# Designing a nanobody against an AgmX/PglI C-terminal domain

A leucine flanked by a glutamate and a proline marks one loop of the AgmX/PglI C-terminal domain-containing protein from Sandaracinus amylolyticus. That loop, the strand after it and the neighbouring helices form the site for a 119-residue nanobody. All structures and binding outcomes here are computer predictions, not measurements.

Target sequence: MLALALALVSLARADVPPPRPWYALVVREVRVVEAHAPTEDRDRAVLDVHRAMAGFVERVERCARDHGAGAEQGIVRARVRFDRSELPTRTSVVESTLGSAHRACVAEVLPSLAMRPAPRGDVTLDVVIASERRFAW

Starting nanobody: QVQLVESGGGLVQPGGSLRLSCAASGSIFRIVIMGWYRQAPGEQRESVASMTIGGYAIYADSVKGRFTISRDNAKNTVALQMNSLKPEDTAVYYCHAYDLDGDIAERYWGQGTQVTVSS

In silico complex, binder last:
Amino acid sequence: MLALALALVSLARADVPPPRPWYALVVREVRVVEAHAPTEDRDRAVLDVHRAMAGFVERVERCARDHGAGAEQGIVRARVRFDRSELPTRTSVVESTLGSAHRACVAEVLPSLAMRPAPRGDVTLDVVIASERRFAW
Amino acid sequence: QVQLVESGGGLVQPGGSLRLSCAASGSIFRIVIMGWYRQAPGEQRESVASMTIGGYAIYADSVKGRFTISRDNAKNTVALQMNSLKPEDTAVYYCHAYDLDGDIAERYWGQGTQVTVSS
């Protein structure tokens, strides 16, 4: 009985294929570039954007797949401006080493990033999003 | 420039329903997000619901299950179906939209439409 159970476990391990690489978007950096708002609002802006990132990244990845994005590594650098508003007043892609589908999808989804509550002045952030190699089993 | 025009506001009893509509016009490149904010007297403007051009909807917790956002991308219109209305939903409702020109998105506001929920 014990010998049979050990044999079954060993066979299951022997059938596992090697991992295959895949790529995931992750937030590499969120940094205040300029602010005319209380210090608390500046610090919270970084935290709020980080907390929003999982949903944001998921939307960008879905958009990019729908537009035929391939496997690739690189970054998109974005700028997001809040001015007394929960959603940005303006967003832009500043730089991208990723292909056009990833770049366009980041630009499309950026305005959905939010601060709650709204800042009591203006806050401008740089956000770096990277496509990084991962493994799936 | 993008102009947003809201319609559909009014007076309704608690438990009632209203449907708000908003249309974007003017010099439009691509409206990537449309949505609704509201502002009650003496309060800050708060997000109610937004929808991306891809159809992804985002709701405030206070309206989930009662409000439904929809949009027609070909017409650049957005609608908000408001059911089970409460006195707390009384506010001026503002349409907003983001027009994406290349890498840059800018936000636009409508003039607002009054919603009053009162017995």
């Amino acid at each position: 009985m014990l010998a049979l159970a050990l044999a079954l476990v060993s066979l299951a391990r022997a059938d596992v294929p090697p991992p295959r690489p895949w790529y995931a978007l992750v937030v590499r950096e969120v940094r205040v570039v300029e602010a005319h708002a209380p210090t608390e609002d500046r610090d919270r802006a970084v935290l709020d954007v980080h907390r929003a990132m999982a949903g944001f990244v998921e939307r960008v990845e879905r958009c990019a797949r729908d537009h035929g994005a391939g496997a690739e590594q690189g970054i998109v650098r974005a700028r997001v401006r809040f001015d007394r508003s929960e959603l940005p007043t303006r967003t832009s892609v500043v730089e991208s080493t990723l292909g056009s589908a990833h770049r366009a999808c980041v630009a499309e989804v950026l305005p959905s990033l939010a601060m709650r509550p709204a800042p009591r002045g203006d806050v401008t952030l740089d956000v770096v999003i990277a496509s990084e190699r991962r493994f799936a089993w | 420039q993008v102009q947003l025009v809201e319609s559909g506001g009014g007076l309704v009893q608690p438990g009632g329903s209203l449907r708000l509509s908003c249309a974007a016009s003017g010099s439009i490149f691509r409206i990537v997000i449309m949505g609704w904010y509201r502002q009650a007297p003496g309060e800050q403007r708060e997000s109610v619901a937004s929808m991306t051009i891809g159809g992804y909807a985002i709701y405030a917790d206070s309206v989930k299950g009662r409000f439904t956002i929809s949009r027609d991308n070909a017409k650049n219109t957005v609608a908000l179906q408001m059911n089970s209305l409460k006195p707390e939903d009384t506010a001026v409702y503002y349409c907003h939209a983001y027009d994406l020109d290349g890498d840059i998105a800018e936000r636009y506001w409508g003039q607002g439409t009054q919603v009053t929920v009162s017995s």

Residues are numbered sequentially along each chain, not by an antibody scheme. Every substitution is in the nanobody, and each mutant is compared with the reference, the best design up to that point.

## The target strand and the surfaces beside it

The nanobody's CDR3 loop runs along a target strand, pairing backbone to backbone with the target's Thr89, Thr91 and Val93. Within this stretch, Ile104 packs against the target's Arg90. Is I104V predicted to gain or lose affinity?

Neither, so the reference stays. Valine still rests against Arg90. It is one carbon smaller but branches in the same strand-friendly way, which is apparently enough for this contact.

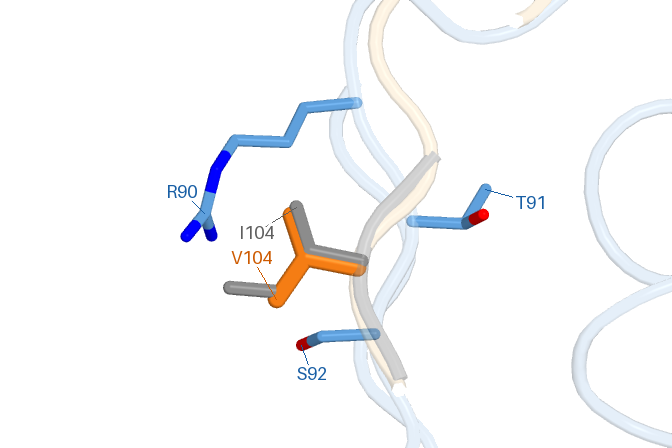
I104V beside the target's Arg90, Thr91 and Ser92, with the old side chain gray, the new one orange and target residues blue, as in all the close-ups. Only one of the repeated predictions is pictured each time, with dashes for its possible hydrogen bonds; the text goes by what most predictions agree on, which may be fewer bonds.

Further along CDR3, Arg107 hydrogen-bonds to the target's Ser85 and the backbone of Leu87, and both packs and pairs backbones with Thr89. Would you expect R107Y to be beneficial, detrimental or neutral?

Detrimental, by prediction, and it is dropped. Tyrosine packs against Leu87 and Thr89 but keeps none of the hydrogen bonds, even the backbone one. The nanobody's Ser47 also loses its backbone bond with the target's Glu86. The rigid ring may be too bulky to let the two backbones meet.

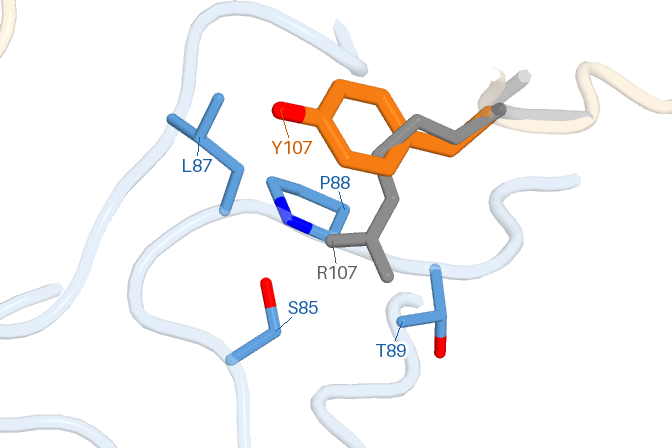
R107Y with the target's Ser85, Leu87, Pro88 and Thr89.

In CDR2, Tyr56 lies against Arg59 on a target helix. Does Y56W raise, lower or preserve predicted binding?

It preserves it, and tyrosine is retained. Tryptophan spreads across the target's Glu58, Arg59 and Arg62, while the bond between the nanobody's Ser47 and the target's Glu86 disappears. Covering more of these flexible, charged side chains seems to bring little net return.

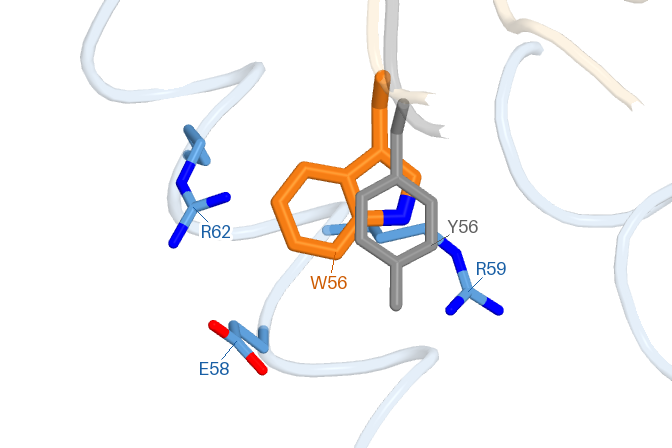
Y56W with the target's Glu58, Arg59 and Arg62.

## The helix around Glu108 and the loop around Leu87

Val32 in CDR1 packs against the target's Glu108, which also forms a salt bridge with the nanobody's Arg30. True or false: the V32D mutant and the reference are predicted to bind about equally?

False; the mutant fares far worse and is discarded. It has no reliable modelled placement on the target, so its contacts cannot be read. Plausibly, a small nonpolar side chain fits this spot, whereas aspartate is costly to strip of water and repels Glu108.

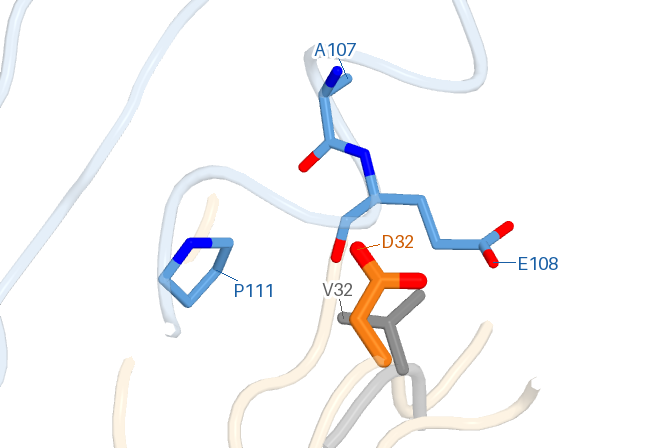
V32D laid onto the reference's pose, with the target's Ala107, Glu108 and Pro111.

Back in CDR3, Arg107 reaches the target's Ser85, Leu87 and Thr89. Would R107N be expected to loosen the nanobody's grip?

Yes, the predicted grip loosens greatly, and arginine stays. No trustworthy arrangement of the complex emerges. Short, polar asparagine probably offers neither arginine's reach nor much hydrocarbon surface to lay against Leu87 and Thr89.

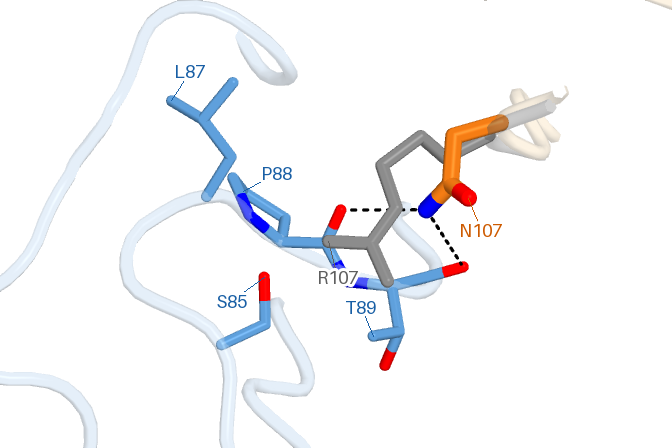
R107N with the target's Ser85, Leu87, Pro88 and Thr89.

Val32 of the nanobody, resting on the target's Glu108, next becomes histidine. Is the target predicted to be bound less tightly after V32H?

Yes, much less tightly, and the mutant is set aside. Again its position on the target is too uncertain to interpret. Histidine is not acidic, so charge repulsion cannot explain both results here. The simpler inference is that this position needs a compact, nonpolar side chain.

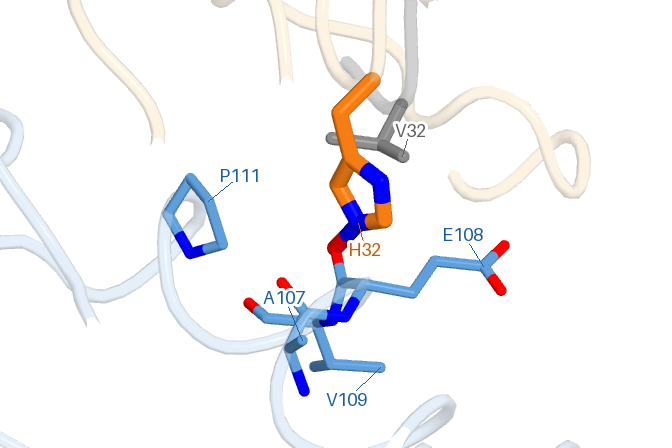
V32H with the target's Ala107, Glu108, Val109 and Pro111.

Next in CDR1, Ile33 packs against the target's Pro111 and Ser112. Does the I33Y mutant gain or lose predicted affinity?

There is no clear gain or loss, so the reference is unchanged. Tyrosine keeps both contacts and extends to the target's Leu87. There appears to be room for a ring, but the added surface earns nothing by itself.

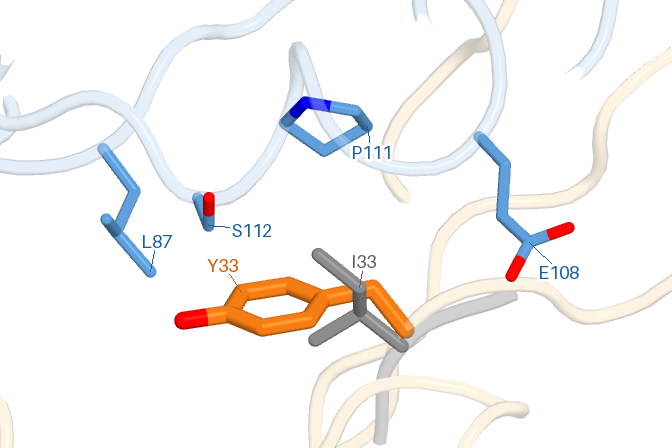
I33Y with the target's Leu87, Glu108, Pro111 and Ser112.

## CDR2 and the target's arginines

Ser50 in CDR2 only grazes the target's Leu87. Which describes the predicted effect of S50D: beneficial, detrimental or neutral?

Detrimental, so serine is kept. Aspartate makes equally slight contact with Leu87. Elsewhere, the nanobody's Tyr56 picks up the target's Arg62, and Ser47 loses its bond to the target's Glu86. These shifts do not clearly explain the result, though an unpaired charge beside a leucine may be unwelcome.

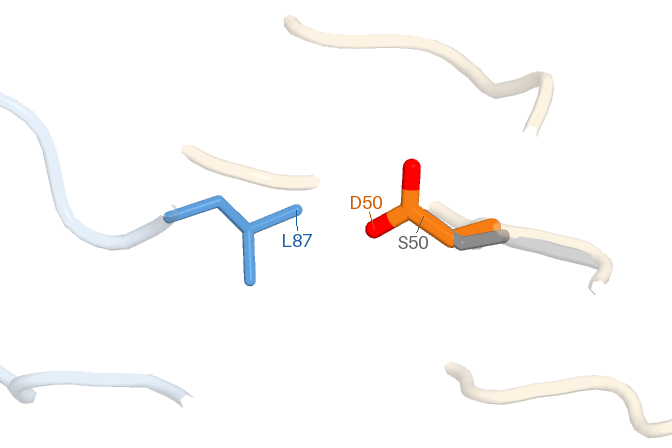
S50D beside the target's Leu87.

The nanobody's Ile104, which packs on the target's Arg90, now becomes aromatic. Should we expect I104F to raise, lower or preserve binding?

It lowers predicted binding and is not kept. Phenylalanine still touches Arg90, and the nanobody's Arg107 gains packing on the target's Leu87. However, three polar links from nanobody to target vanish: Tyr37 to the Leu87 backbone, Ser47 to Glu86, and the salt bridge from Glu106 to Arg90. Since valine is tolerated, the ring's bulk probably unsettles the surrounding fit.

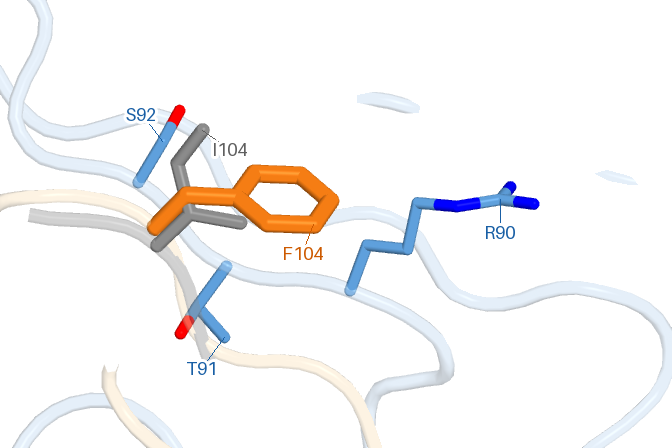
I104F with the target's Arg90, Thr91 and Ser92.

Ile58 in CDR2 just brushes the target's Ser112. Is it true that the I58R mutant is predicted to bind about as well as the reference?

No; the mutant is predicted to bind better and becomes the reference. The contacts do not explain why. The new arginine sits near the target's Arg59, a like charge, and the nanobody's Ser47 loses its bond to the target's Glu86. Losing that bond has now accompanied worse, unchanged and better outcomes, so it is a poor guide.

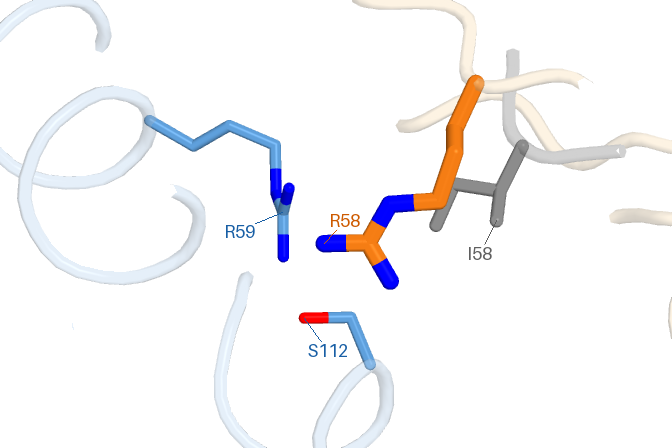
I58R with the target's Arg59 and Ser112.

In this new reference, Glu106 of CDR3 packs against the target's Arg90 and forms a salt bridge with it. If E106R is made, does the modelled grip weaken?

Yes, it weakens sharply, and glutamate stays. The salt bridge and packing give way to two positive charges close together. Unlike I58R, this substitution destroys an existing ion pair in the middle of the paired strands, which probably explains why like charges cost so much here.

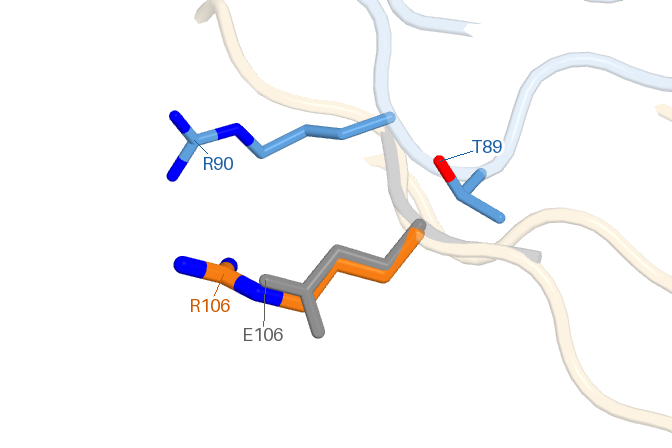
E106R with the target's Thr89 and Arg90.

## The patch at Pro111 and Ser112

The nanobody's Ile33 still lies against the target's Pro111 and Ser112. Will the target be held less tightly, by prediction, after I33R?

No, about equally tightly, and the reference stands. Arginine keeps the Ser112 contact, leaves Pro111 and approaches the target's Arg59, which the nanobody's Tyr56 no longer packs against. Tolerance of both a ring and a charge suggests that position 33 is not tightly enclosed.

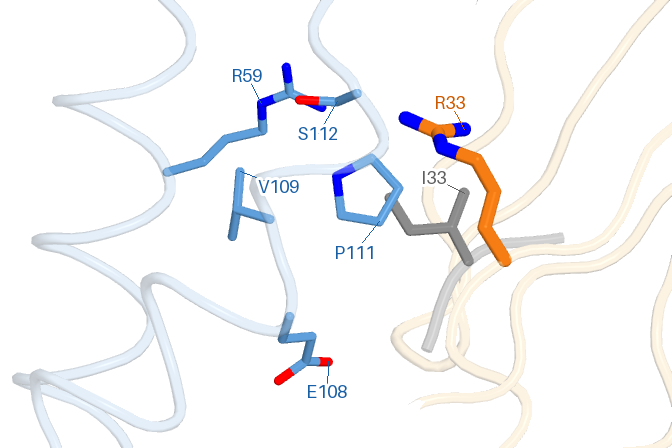
I33R with the target's Arg59, Glu108, Val109, Pro111 and Ser112.

The same isoleucine, over the target's Pro111 and Ser112, can also become a neutral amide. Would you expect I33Q to lose or gain affinity?

It gains predicted affinity and becomes the reference, carrying I58R with it. Glutamine keeps both packing contacts and adds a hydrogen bond to the backbone of Ser112. Isoleucine cannot make that bond, and neither tyrosine nor arginine makes it in the models, so it is the likely source of the gain.

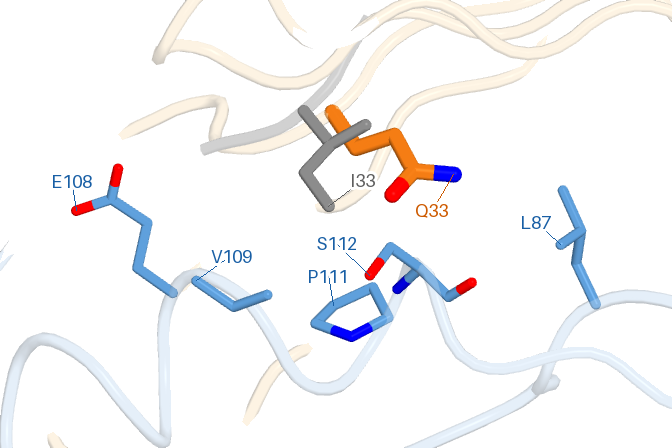
I33Q with the target's Leu87, Glu108, Val109, Pro111 and Ser112.

## CDR3 along the target strand

In the current reference, the nanobody's Arg107 hydrogen-bonds to the target's Ser85 and the backbones of Leu87 and Pro88, while packing and pairing with Thr89. Is R107L predicted to be beneficial, detrimental or neutral?

Beneficial, and it joins I58R and I33Q in the reference. Leucine gives up arginine's side-chain hydrogen bonds but packs against Leu87 and Thr89 and, unlike tyrosine, keeps the backbone pairing. The nanobody's His96 and Trp109 also close onto the target's Leu87, and Tyr37 moves its hydrogen bond from the Leu87 backbone to Glu86. The nanobody's Gln33 no longer packs on the target's Pro111, nor Tyr56 on Arg59.

A snug nonpolar cluster around Leu87, with strand pairing intact, seems to outweigh these losses. Tyrosine and asparagine appear in an earlier background, so comparison with them is indirect.

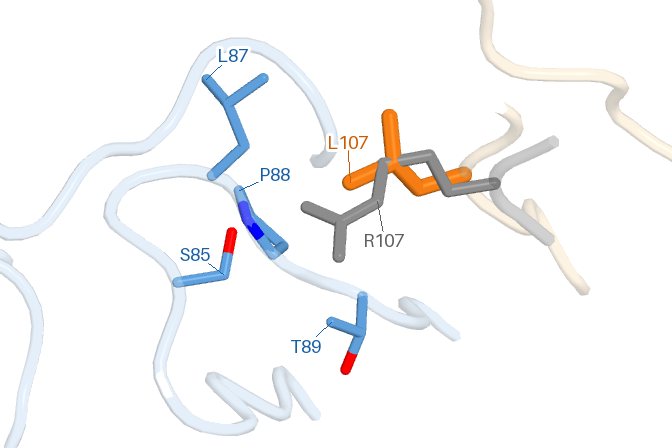
R107L with the target's Ser85, Leu87, Pro88 and Thr89.

At the other end of the paired stretch, the nanobody's Asp103 packs and pairs backbones with the target's Val93, and forms a salt bridge with the target's Arg103. Does D103N raise, lower or preserve modelled binding?

It preserves it, and aspartate is retained. Asparagine keeps both Val93 interactions and replaces the salt bridge with a hydrogen bond to the same arginine. Shape and hydrogen bonding seem to matter more than charge here.

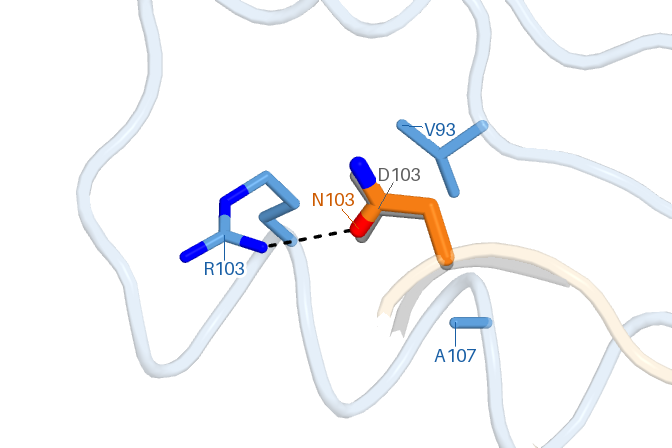
D103N with the target's Val93, Arg103 and Ala107.

## What this target wants

The best design carries I33Q, I58R and R107L. It is predicted to bind far better than the starting nanobody, and its interface is modelled with confidence.

Final nanobody: QVQLVESGGGLVQPGGSLRLSCAASGSIFRIVQMGWYRQAPGEQRESVASMTIGGYARYADSVKGRFTISRDNAKNTVALQMNSLKPEDTAVYYCHAYDLDGDIAELYWGQGTQVTVSS

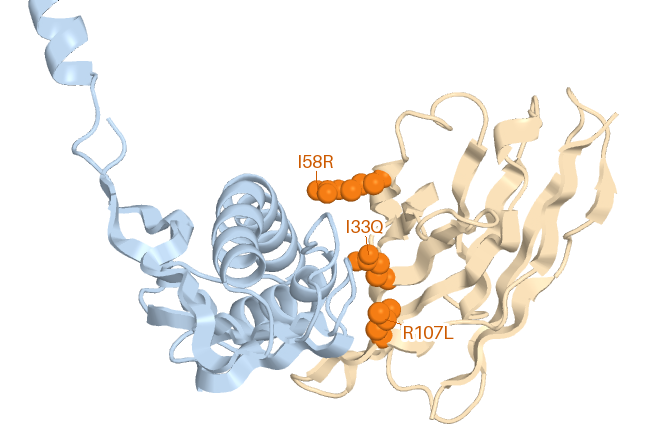
The whole final complex, with the target pale blue, the nanobody pale orange and the side chains that differ from the start shown as orange spheres.

The predictions favor a CDR3 whose positions 103, 105 and 107 pair with the target's Val93, Thr91 and Thr89. Along it, they favor aspartate or asparagine at 103, isoleucine or valine at 104, and glutamate at 106 opposite the target's Arg90. Leucine is preferred at 107, where it joins the nanobody's Tyr37, His96 and Trp109 around the target's Leu87.

On the helical side, they favor compact, nonpolar valine at 32 against the target's Glu108, and glutamine at 33 to hydrogen-bond with Ser112. Arginine is favored at 58, for unclear reasons. The nanobody's Arg30, Ile53 and Leu100 also contact Glu108, and Tyr98 touches the target's Pro88 and Pro111, though these positions remain untested.

The predictions argue most strongly against aspartate or histidine at 32, arginine at 106 and asparagine at 107. They also disfavor aspartate at 50 and aromatic rings at 104 or 107, while larger side chains at 33 or 56 bring no expected gain through size alone.